The target is a putative endonuclease from Marinomonas, possibly a single domain of it.

Target sequence: MTDSRQIAVANKTDTNWSLYIIKTRLNTLYTGISTDVDRRFKEHSGDSKKAARYLRGKGPLELVWQHPVGSKREALMIESRIKKLNRRQKQGLIDGQMDPISLLN

Starting nanobody, numbered sequentially along its chain: QVQLVESGGGLVQAGGSLRLSCAASGSILSISSFGWYRQAPGKQREVVATSIPSGYTQYADSVKGRFTISRDNDKNTVDLQMNNLKPEDTADYYCRALVRLSSGLNRNYWGQGTQVTVSS

Folding the sequences together gives this model.
Amino acid sequence: MTDSRQIAVANKTDTNWSLYIIKTRLNTLYTGISTDVDRRFKEHSGDSKKAARYLRGKGPLELVWQHPVGSKREALMIESRIKKLNRRQKQGLIDGQMDPISLLN
Amino acid sequence: QVQLVESGGGLVQAGGSLRLSCAASGSILSISSFGWYRQAPGKQREVVATSIPSGYTQYADSVKGRFTISRDNDKNTVDLQMNNLKPEDTADYYCRALVRLSSGLNRNYWGQGTQVTVSS
Repeated sequence: MTDSRQIAVANKTDTNWSLYIIKTRLNTLYTGISTDVDRRFKEHSGDSKKAARYLRGKGPLELVWQHPVGSKREALMIESRIKKLNRRQKQGLIDGQMDPISLLN
Repeated sequence: QVQLVESGGGLVQAGGSLRLSCAASGSILSISSFGWYRQAPGKQREVVATSIPSGYTQYADSVKGRFTISRDNDKNTVDLQMNNLKPEDTADYYCRALVRLSSGLNRNYWGQGTQVTVSS
């Protein structure tokens, strides 16, 4: 086992996933995950093929929350839990009333 | 603790210009998003412009081409240059910041607001 191979594996992006929430002009909320929230937000805002269908044409978009997580698996699990929250609960997350990592429990 | 302070509001004739400024201070690791918002009497607060760290911006259709948002990540400030002002721009203007705190938590903060009045 060589240091260069382990360094290369350790530098993969699997530990850099973040959660984010976008608010639309219509006051609706969209939850997503990304390793680069700024890039993903630009993609959504540009109304390109890369934009989520839900967000197309609903600009201006607002990035109202983001939070680092770690692995993609953890990010997907938390994303799924956030999507099941009602509006009041999502607002609580946005306002800093709840730690998103606790949703893994 | 984080505080946002707006400045630069006032009374201006239609066609004139104003520059709003918002400074964020306190225990801040970074700011992921800045926004300017406005609320006219009897109306809901609406987004005017937003900016993220890369400098990417979004504008309400009603202000595109007239308003420019800019941010200074080193000073944790955001400005709104408002040109060719119209009476319809009359409102209280608020700054918002999505702040990553020294604790690692992310939270939105709002300023107290600054009044802009555009006379016809």

All structures and outcomes here are computed predictions, and none has been tested experimentally.

The first trial paired Y56H with L98S and ranked far worse than the starting design. The binder's Tyr56, in CDR2, had rested against Phe41, Lys42 and Ser45 on a target helix, while its Leu98, in CDR3, lay against Val64 and Trp65 on a target strand. The variant could not be placed reliably. Both replacements are smaller and more polar, so lost hydrophobic contact is a plausible cause.

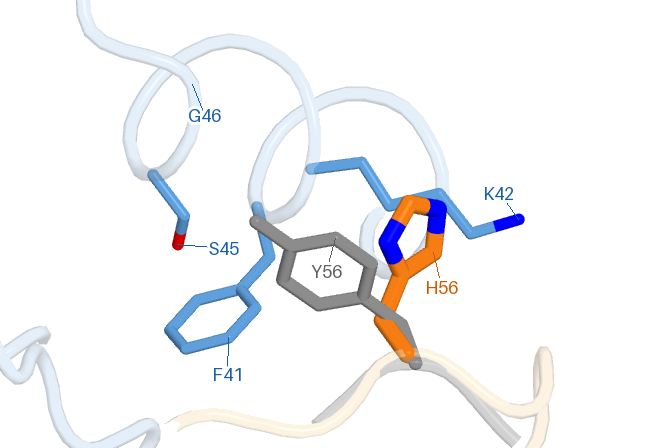
Y56H laid onto the earlier pose near the target's Phe41, Lys42 and Ser45, with the old side chain gray, the new one orange and target residues blue. Each close-up shows one of several predicted models, with close polar atoms joined by dashes; the description keeps to bonds found in a majority of the models.

With Q58N and N106S, the second trial ranked worse. In CDR2, Gln58 had hydrogen-bonded to the backbone of the target's Leu61, whereas Asn58 bonded to the target's Ser45 instead. In CDR3, Ser106 kept the bond Asn106 had made to the target's Gln66 backbone but lost the packing against that residue. A new contact between the binder's Leu105 and the target's Asp99 apparently did not compensate. The starting design remained the incumbent.

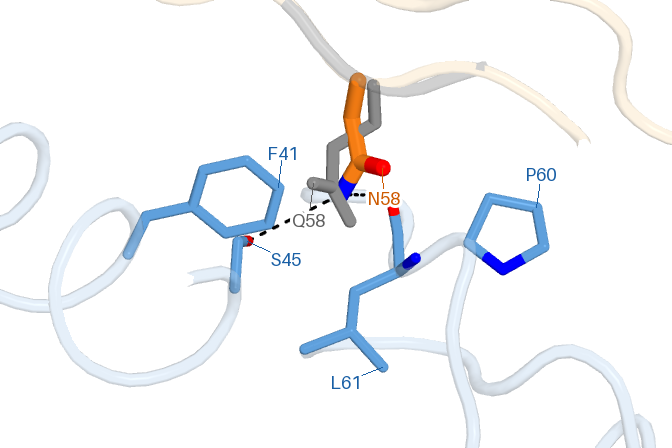
Q58N beside the target's Ser45, Pro60 and Leu61.

The third trial, S54D, Y56S and L98W, ranked far worse. Ser54 in CDR2 had hydrogen-bonded to the target's Lys42. Aspartate could in principle pair with that lysine, but it would also bring negative charge near the target's Asp38. Meanwhile the binder lost its ring at 56 and gained considerable bulk at 98. No dependable complex emerged to separate these effects.

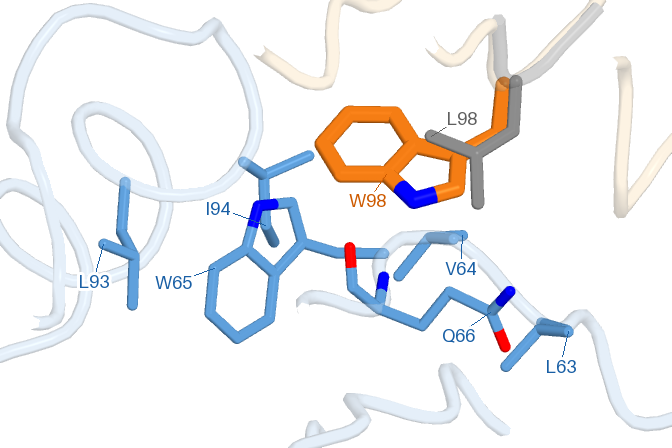
L98W laid onto the earlier pose, near the target's Val64, Trp65 and Gln66.

P53K, N106T and N108F together also ranked far worse, leaving the binding mode uncertain. Pro53 in CDR2 had only grazed the target's Asp38, but Asn106 and Asn108 in CDR3 had hydrogen-bonded to the target backbone at Gln66 and Val64, respectively. A phenylalanine side chain cannot make such a bond, which makes N108F a reasonable suspect.

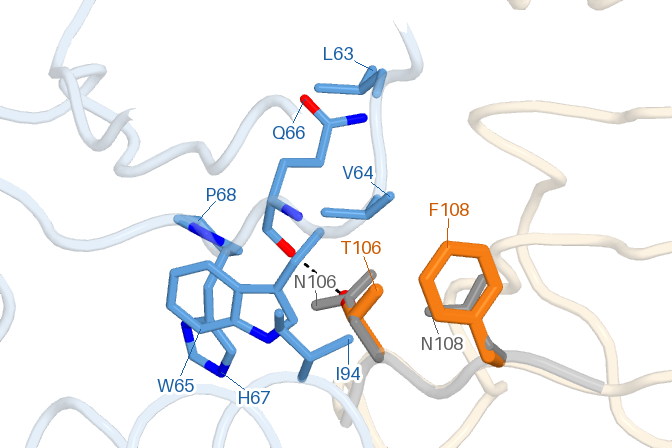
N106T and N108F along the target's Val64, Trp65 and Gln66.

The fifth trial combined Y56F with N106I and ranked worse. The binder's Phe56 still lay against the target's Lys42 and Ser45, though no longer against Phe41. Ile106 stayed in contact with the target's Gln66 but, having no polar group, gave up the bond to its backbone. That bond may have been the cost, although the missing tyrosine hydroxyl could also have mattered.

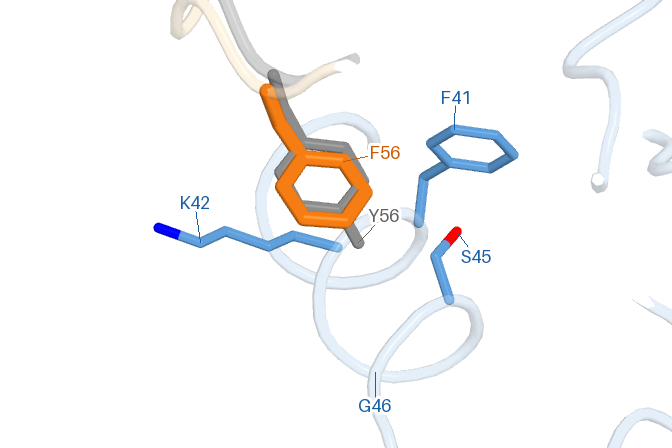
Y56F with the target's Phe41, Lys42 and Ser45.

A trial confined to CDR3, with L98I, R100A and L105G, ranked far worse and gave no trustworthy complex. Arg100 had leaned on the target's Pro68, and Leu105 had just brushed His67. Trimming both removed nonpolar surface, while isoleucine changed the shape presented to the target's Val64 and Trp65. Glycine may also have loosened the loop.

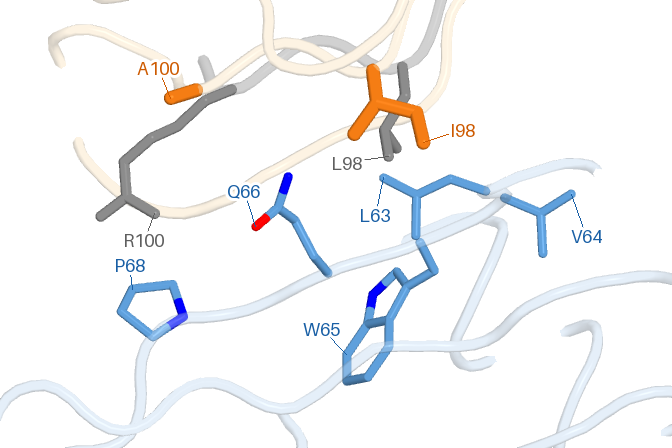
L98I and R100A near the target's Val64, Trp65 and Pro68.

For T50V, S54A and L98G, the ranking was again far worse. Thr50 in CDR2 had been only marginally in touch with the target's Leu61 and Glu62. Alanine removed the hydroxyl from position 54, next to the target's Lys42, and glycine left no side chain to meet Val64 and Trp65. These losses seem likelier causes, but the variant's placement was too uncertain to tell.

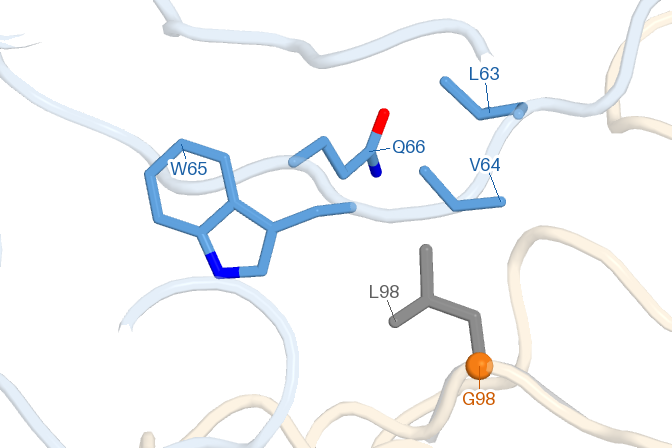
L98G laid onto the earlier pose, opposite the target's Val64 and Trp65.

The eighth trial brought S32D and R96Q, and it ranked far worse, without a credible binding mode. Ser32 in CDR1 had both contacted and hydrogen-bonded to the target's Gln66, and Arg96 in CDR3 had reached the backbone of the target's Leu63. Glutamine may be too short to do the same. Both mutations also made the binder more negative, perhaps unhelpfully so near the target's Glu62.

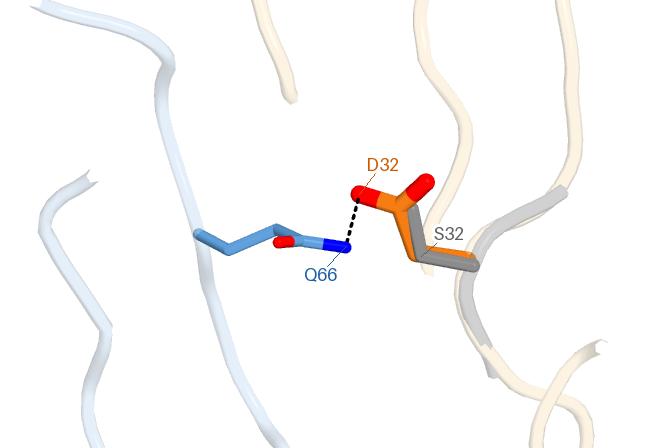
S32D next to the target's Gln66.

S32K with I52L ranked far worse too. Lysine put a long, charged side chain where the binder's small serine had met the target's Gln66. In CDR2, Ile52 had sat against the target's Asp38 and Phe41, and leucine, though the same size, branches differently. Either could have spoiled the fit, and the prediction settled on no clear arrangement.

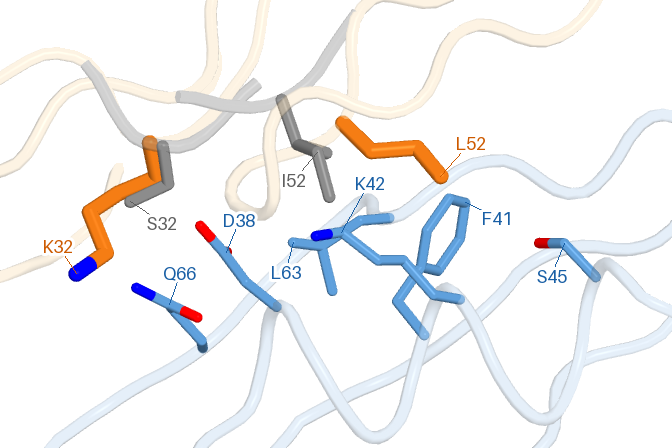
I52L and S32K laid onto the earlier pose, with the target's Asp38, Phe41 and Gln66.

The tenth trial, S54Y and Y56N, ranked far worse and could not be positioned with confidence. In effect it moved the tyrosine along CDR2, replacing the serine that had bonded to the target's Lys42 and leaving a small amide to cover Phe41, Lys42 and Ser45. The target helix seems not to accept this rearrangement of large and small side chains.

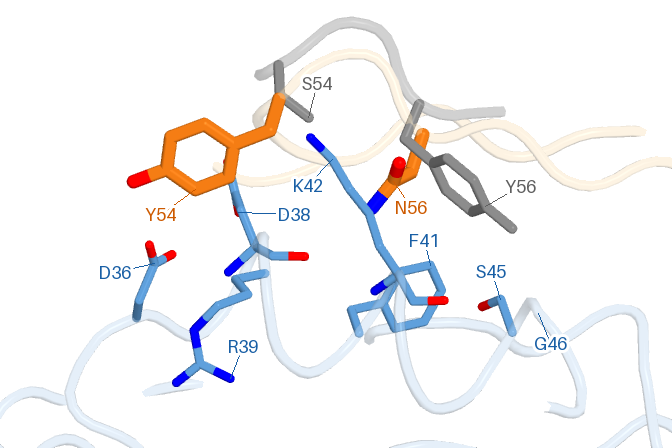
Y56N and S54Y laid onto the earlier pose, by the target's Asp38, Phe41, Lys42 and Ser45.

I52T and Q58N, in the eleventh trial, ranked better and gave a new incumbent. Where Ile52 had merely pressed against the target's Asp38 and Phe41, Thr52 kept contact with Asp38 and hydrogen-bonded to it. Threonine preserves isoleucine's branching while offering a hydroxyl, which should suit a carboxylate. Asn58 lost the packing against the target's Ser45 and Pro60 but, unlike in the second trial, held the bond to the Leu61 backbone. The binder's Ser33, in CDR1, lost its bond to the target's Leu63 backbone. The new bond to Asp38 is an attractive explanation for the gain, though I52T was never tested alone.

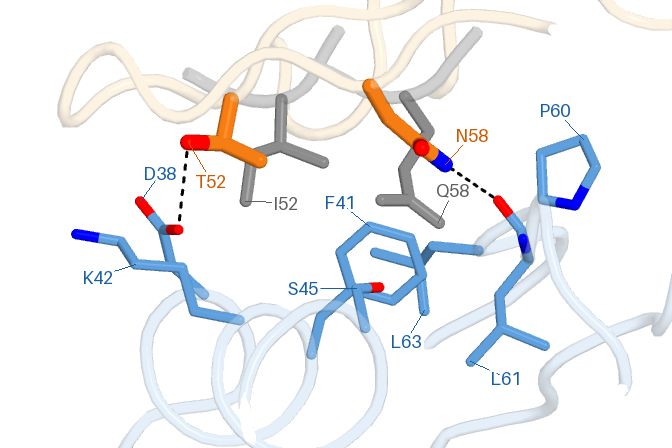
Q58N and I52T with the target's Asp38, Phe41, Pro60 and Leu61.

Added to this incumbent, S33V, R100L and R107K ranked far worse and yielded no reliable complex. The binder's Ser33 had been nestled against the target's Leu63 and its Arg100 against Pro68, while Arg107 in CDR3 scarcely reached the target's Gly96. Valine would seem a natural partner for leucine, but its branched side chain may need more room than position 33 offers.

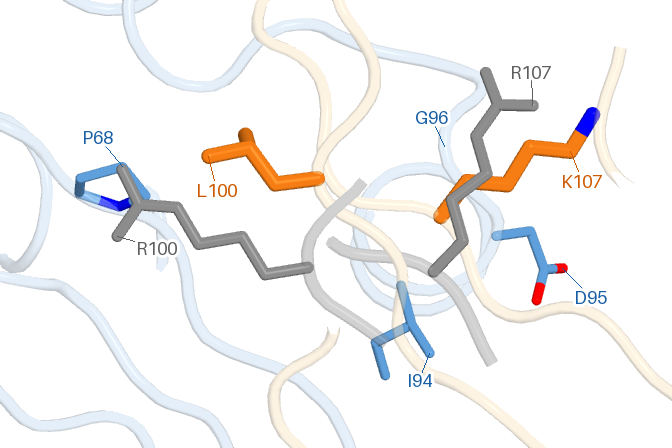
R107K and R100L near the target's Pro68, Asp95 and Gly96.

The thirteenth trial, P53R, Y56T and R107N, ranked far worse. The binder's Arg53 and Asn107 stayed peripheral, like their predecessors, and Thr56 touched the target's Phe41 and Lys42 where the tyrosine had now been touching Lys42 and Ser45. More tellingly, Thr52 lost both its packing and its bond with the target's Asp38, and the Ser54 backbone lost a bond to the same residue. New contacts from Ser54 to Asp38, and from Asn58 to Ser45 and Pro60, apparently could not offset this disturbance of CDR2.

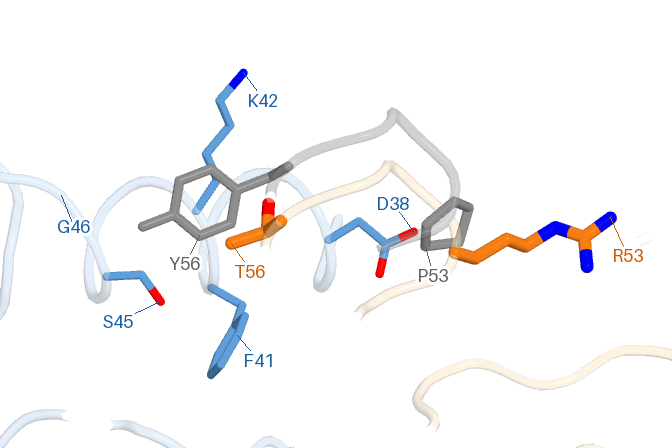
Y56T and P53R beside the target's Asp38, Phe41 and Lys42.

With T52S, Y59W and L98P, the design ranked far worse and its placement became doubtful. Serine retained the hydroxyl with which Thr52 had bonded to the target's Asp38, and Tyr59 in CDR2 had hardly met the target's Pro60. Proline was the more drastic change, since it constrains the backbone and replaced a leucine lying across the target's Leu63, Val64 and Trp65.

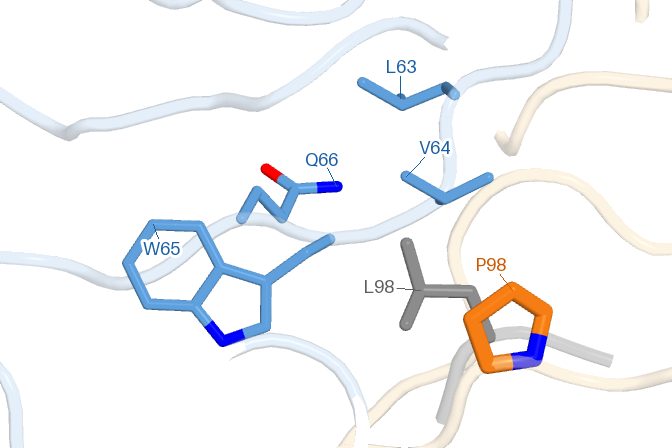
L98P opposite the target's Leu63, Val64 and Trp65.

The fifteenth trial introduced R100L, N106S and R107K, ranked better, and became the incumbent, retaining Thr52 and Asn58. Leu100 took over the contact with the target's Pro68, a nonpolar ring well suited to leucine. Ser106 preserved the bond to the target's Gln66 backbone and shifted its packing from Gln66 to His67, while Lys107 remained at the fringe, near Asp95 and Gly96. Elsewhere, the binder's Ser32 recovered a bond to the target's Gln66 that had lapsed in the previous incumbent, and Leu98 lost touch with Val64.

All these mutations had appeared in losing trials, so context evidently mattered. The comparison with the twelfth trial casts suspicion on S33V, although N106S also differed between them.

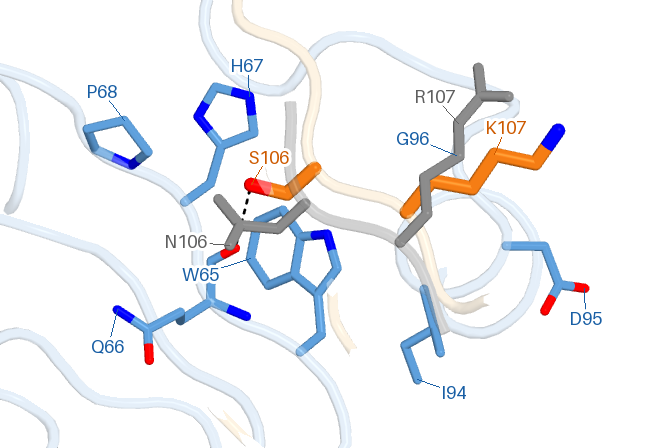
N106S and R107K with the target's Gln66, His67, Asp95 and Gly96.

Against the updated incumbent, Y59E, L98Y and K107G ranked far worse, with no convincing complex. The binder's Tyr59 and Lys107 had contributed little direct contact, but Leu98 now lay against the target's Trp65 and Gln66. Tyrosine may have been too large there, or glycine may have made CDR3 too flexible.

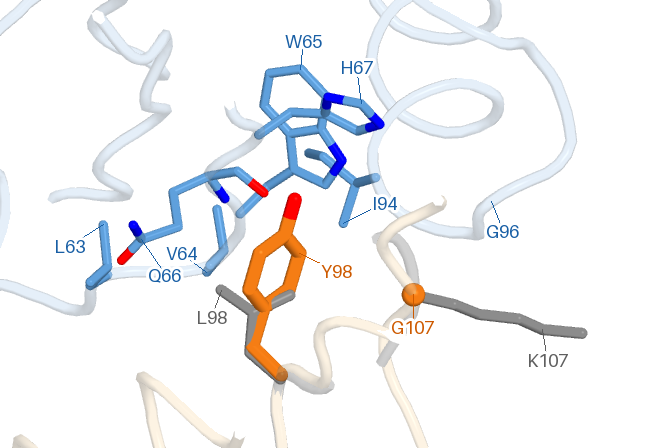
L98Y and K107G laid onto the earlier pose, near the target's Trp65, Gln66 and Gly96.

The seventeenth trial, S33V, L98S and K107S, likewise ranked far worse and produced no stable answer for the binder's position. It repeated the valine beside the target's Leu63, stripped the leucine from Trp65 and Gln66, and shortened a peripheral lysine. S33V and L98S had each featured in an earlier steep decline, so either could have been responsible.

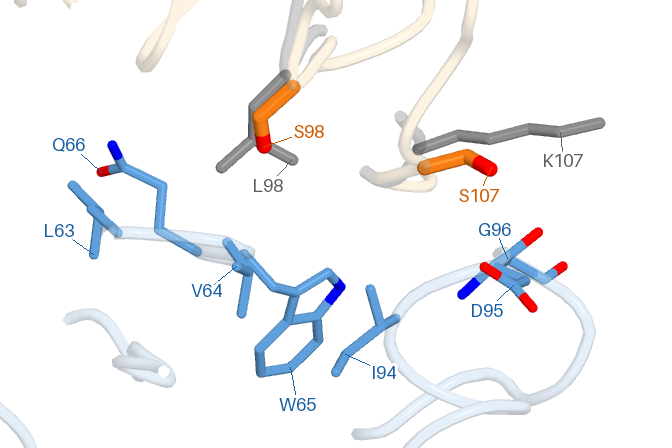
L98S and K107S near the target's Trp65, Gln66 and Asp95.

A combination of S54R, S106W and K107I ranked far worse. In the incumbent, Ser54 bonded to the target's Asp38 through both backbone and side chain, and Ser106 bonded to the Gln66 backbone beside His67. Arginine might complement Asp38, but it and tryptophan probably overfilled these close polar contacts, while Lys107 had been only marginally involved. The modelled complex was too uncertain to confirm this.

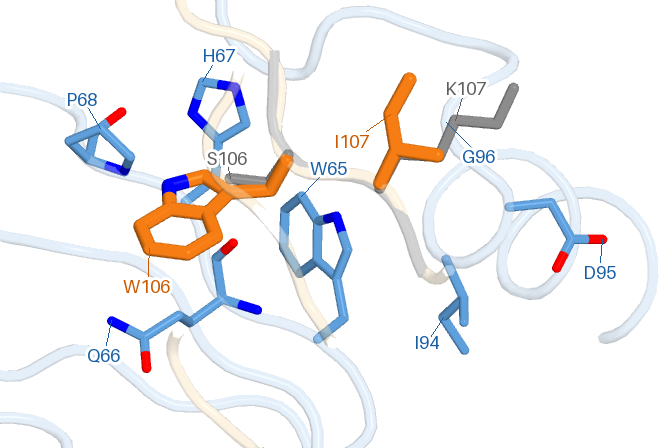
S106W and K107I laid onto the earlier pose, by the target's Gln66, His67 and Asp95.

The nineteenth trial paired S33I with S54G and ranked far worse, again without a dependable placement. Isoleucine put another branched side chain against the target's Leu63, and glycine removed the hydroxyl that had bonded to Asp38. Crowding at one site or a lost bond at the other would each fit the earlier results.

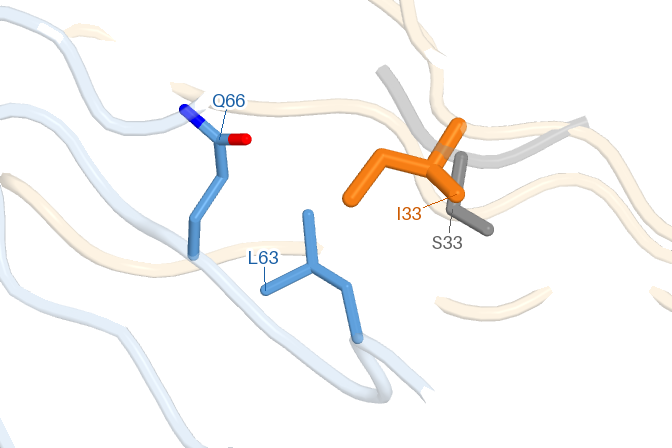
S33I laid onto the earlier pose, near the target's Leu63 and Gln66.

The best design was therefore that of the fifteenth trial, carrying I52T, Q58N, R100L, N106S and R107K. It ranked far better than the start, and its interface was predicted with confidence.

Final sequence: QVQLVESGGGLVQAGGSLRLSCAASGSILSISSFGWYRQAPGKQREVVATSTPSGYTNYADSVKGRFTISRDNDKNTVDLQMNNLKPEDTADYYCRALVLLSSGLSKNYWGQGTQVTVSS

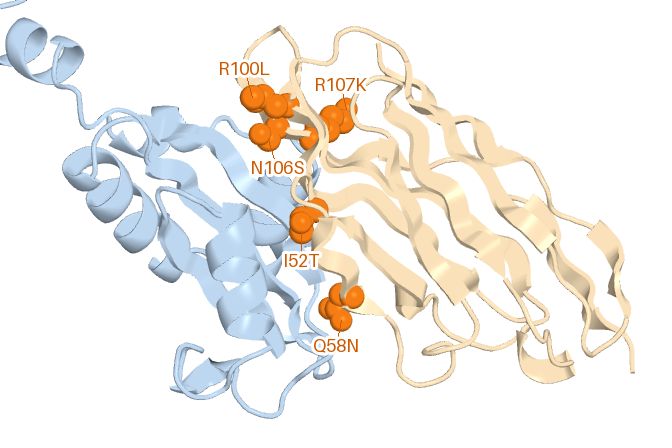
The whole final complex, with the target pale blue, the binder pale orange and side chains that differ from the start as orange spheres.

The predictions favor a binder that engages both the target's helix around Asp38 and its strand from Glu62 to Pro68. On the helix, they favor small hydroxyl-bearing residues at binder positions 52 and 54 to bond with Asp38, and tyrosine at 56 to cover Phe41, Lys42 and Ser45.

Along the strand and its approach, the preference is for polar side chains that reach the target's backbone: Asn58 to Leu61, Arg96 to Leu63, Ser106 to Gln66, and Asn108 to Val64 as well as the more distant Ile94. The binder's Ser32 bonds to the target's Gln66, and the Gly104 backbone to His67. Framework Tyr37 and Val47, which were never varied, meet the target's Glu62. Nonpolar contact comes from Leu98 against the target's Trp65 and Gln66, and Leu100 against Pro68.

The predictions argue against charge at binder position 32, branched side chains at 33, replacing Ser54, Tyr56 or Leu98, and hydrophobic residues in place of the backbone-bonding ones at 106 and 108. Because every trial changed several residues, these preferences are inferences from combinations rather than the isolated effects of single mutations.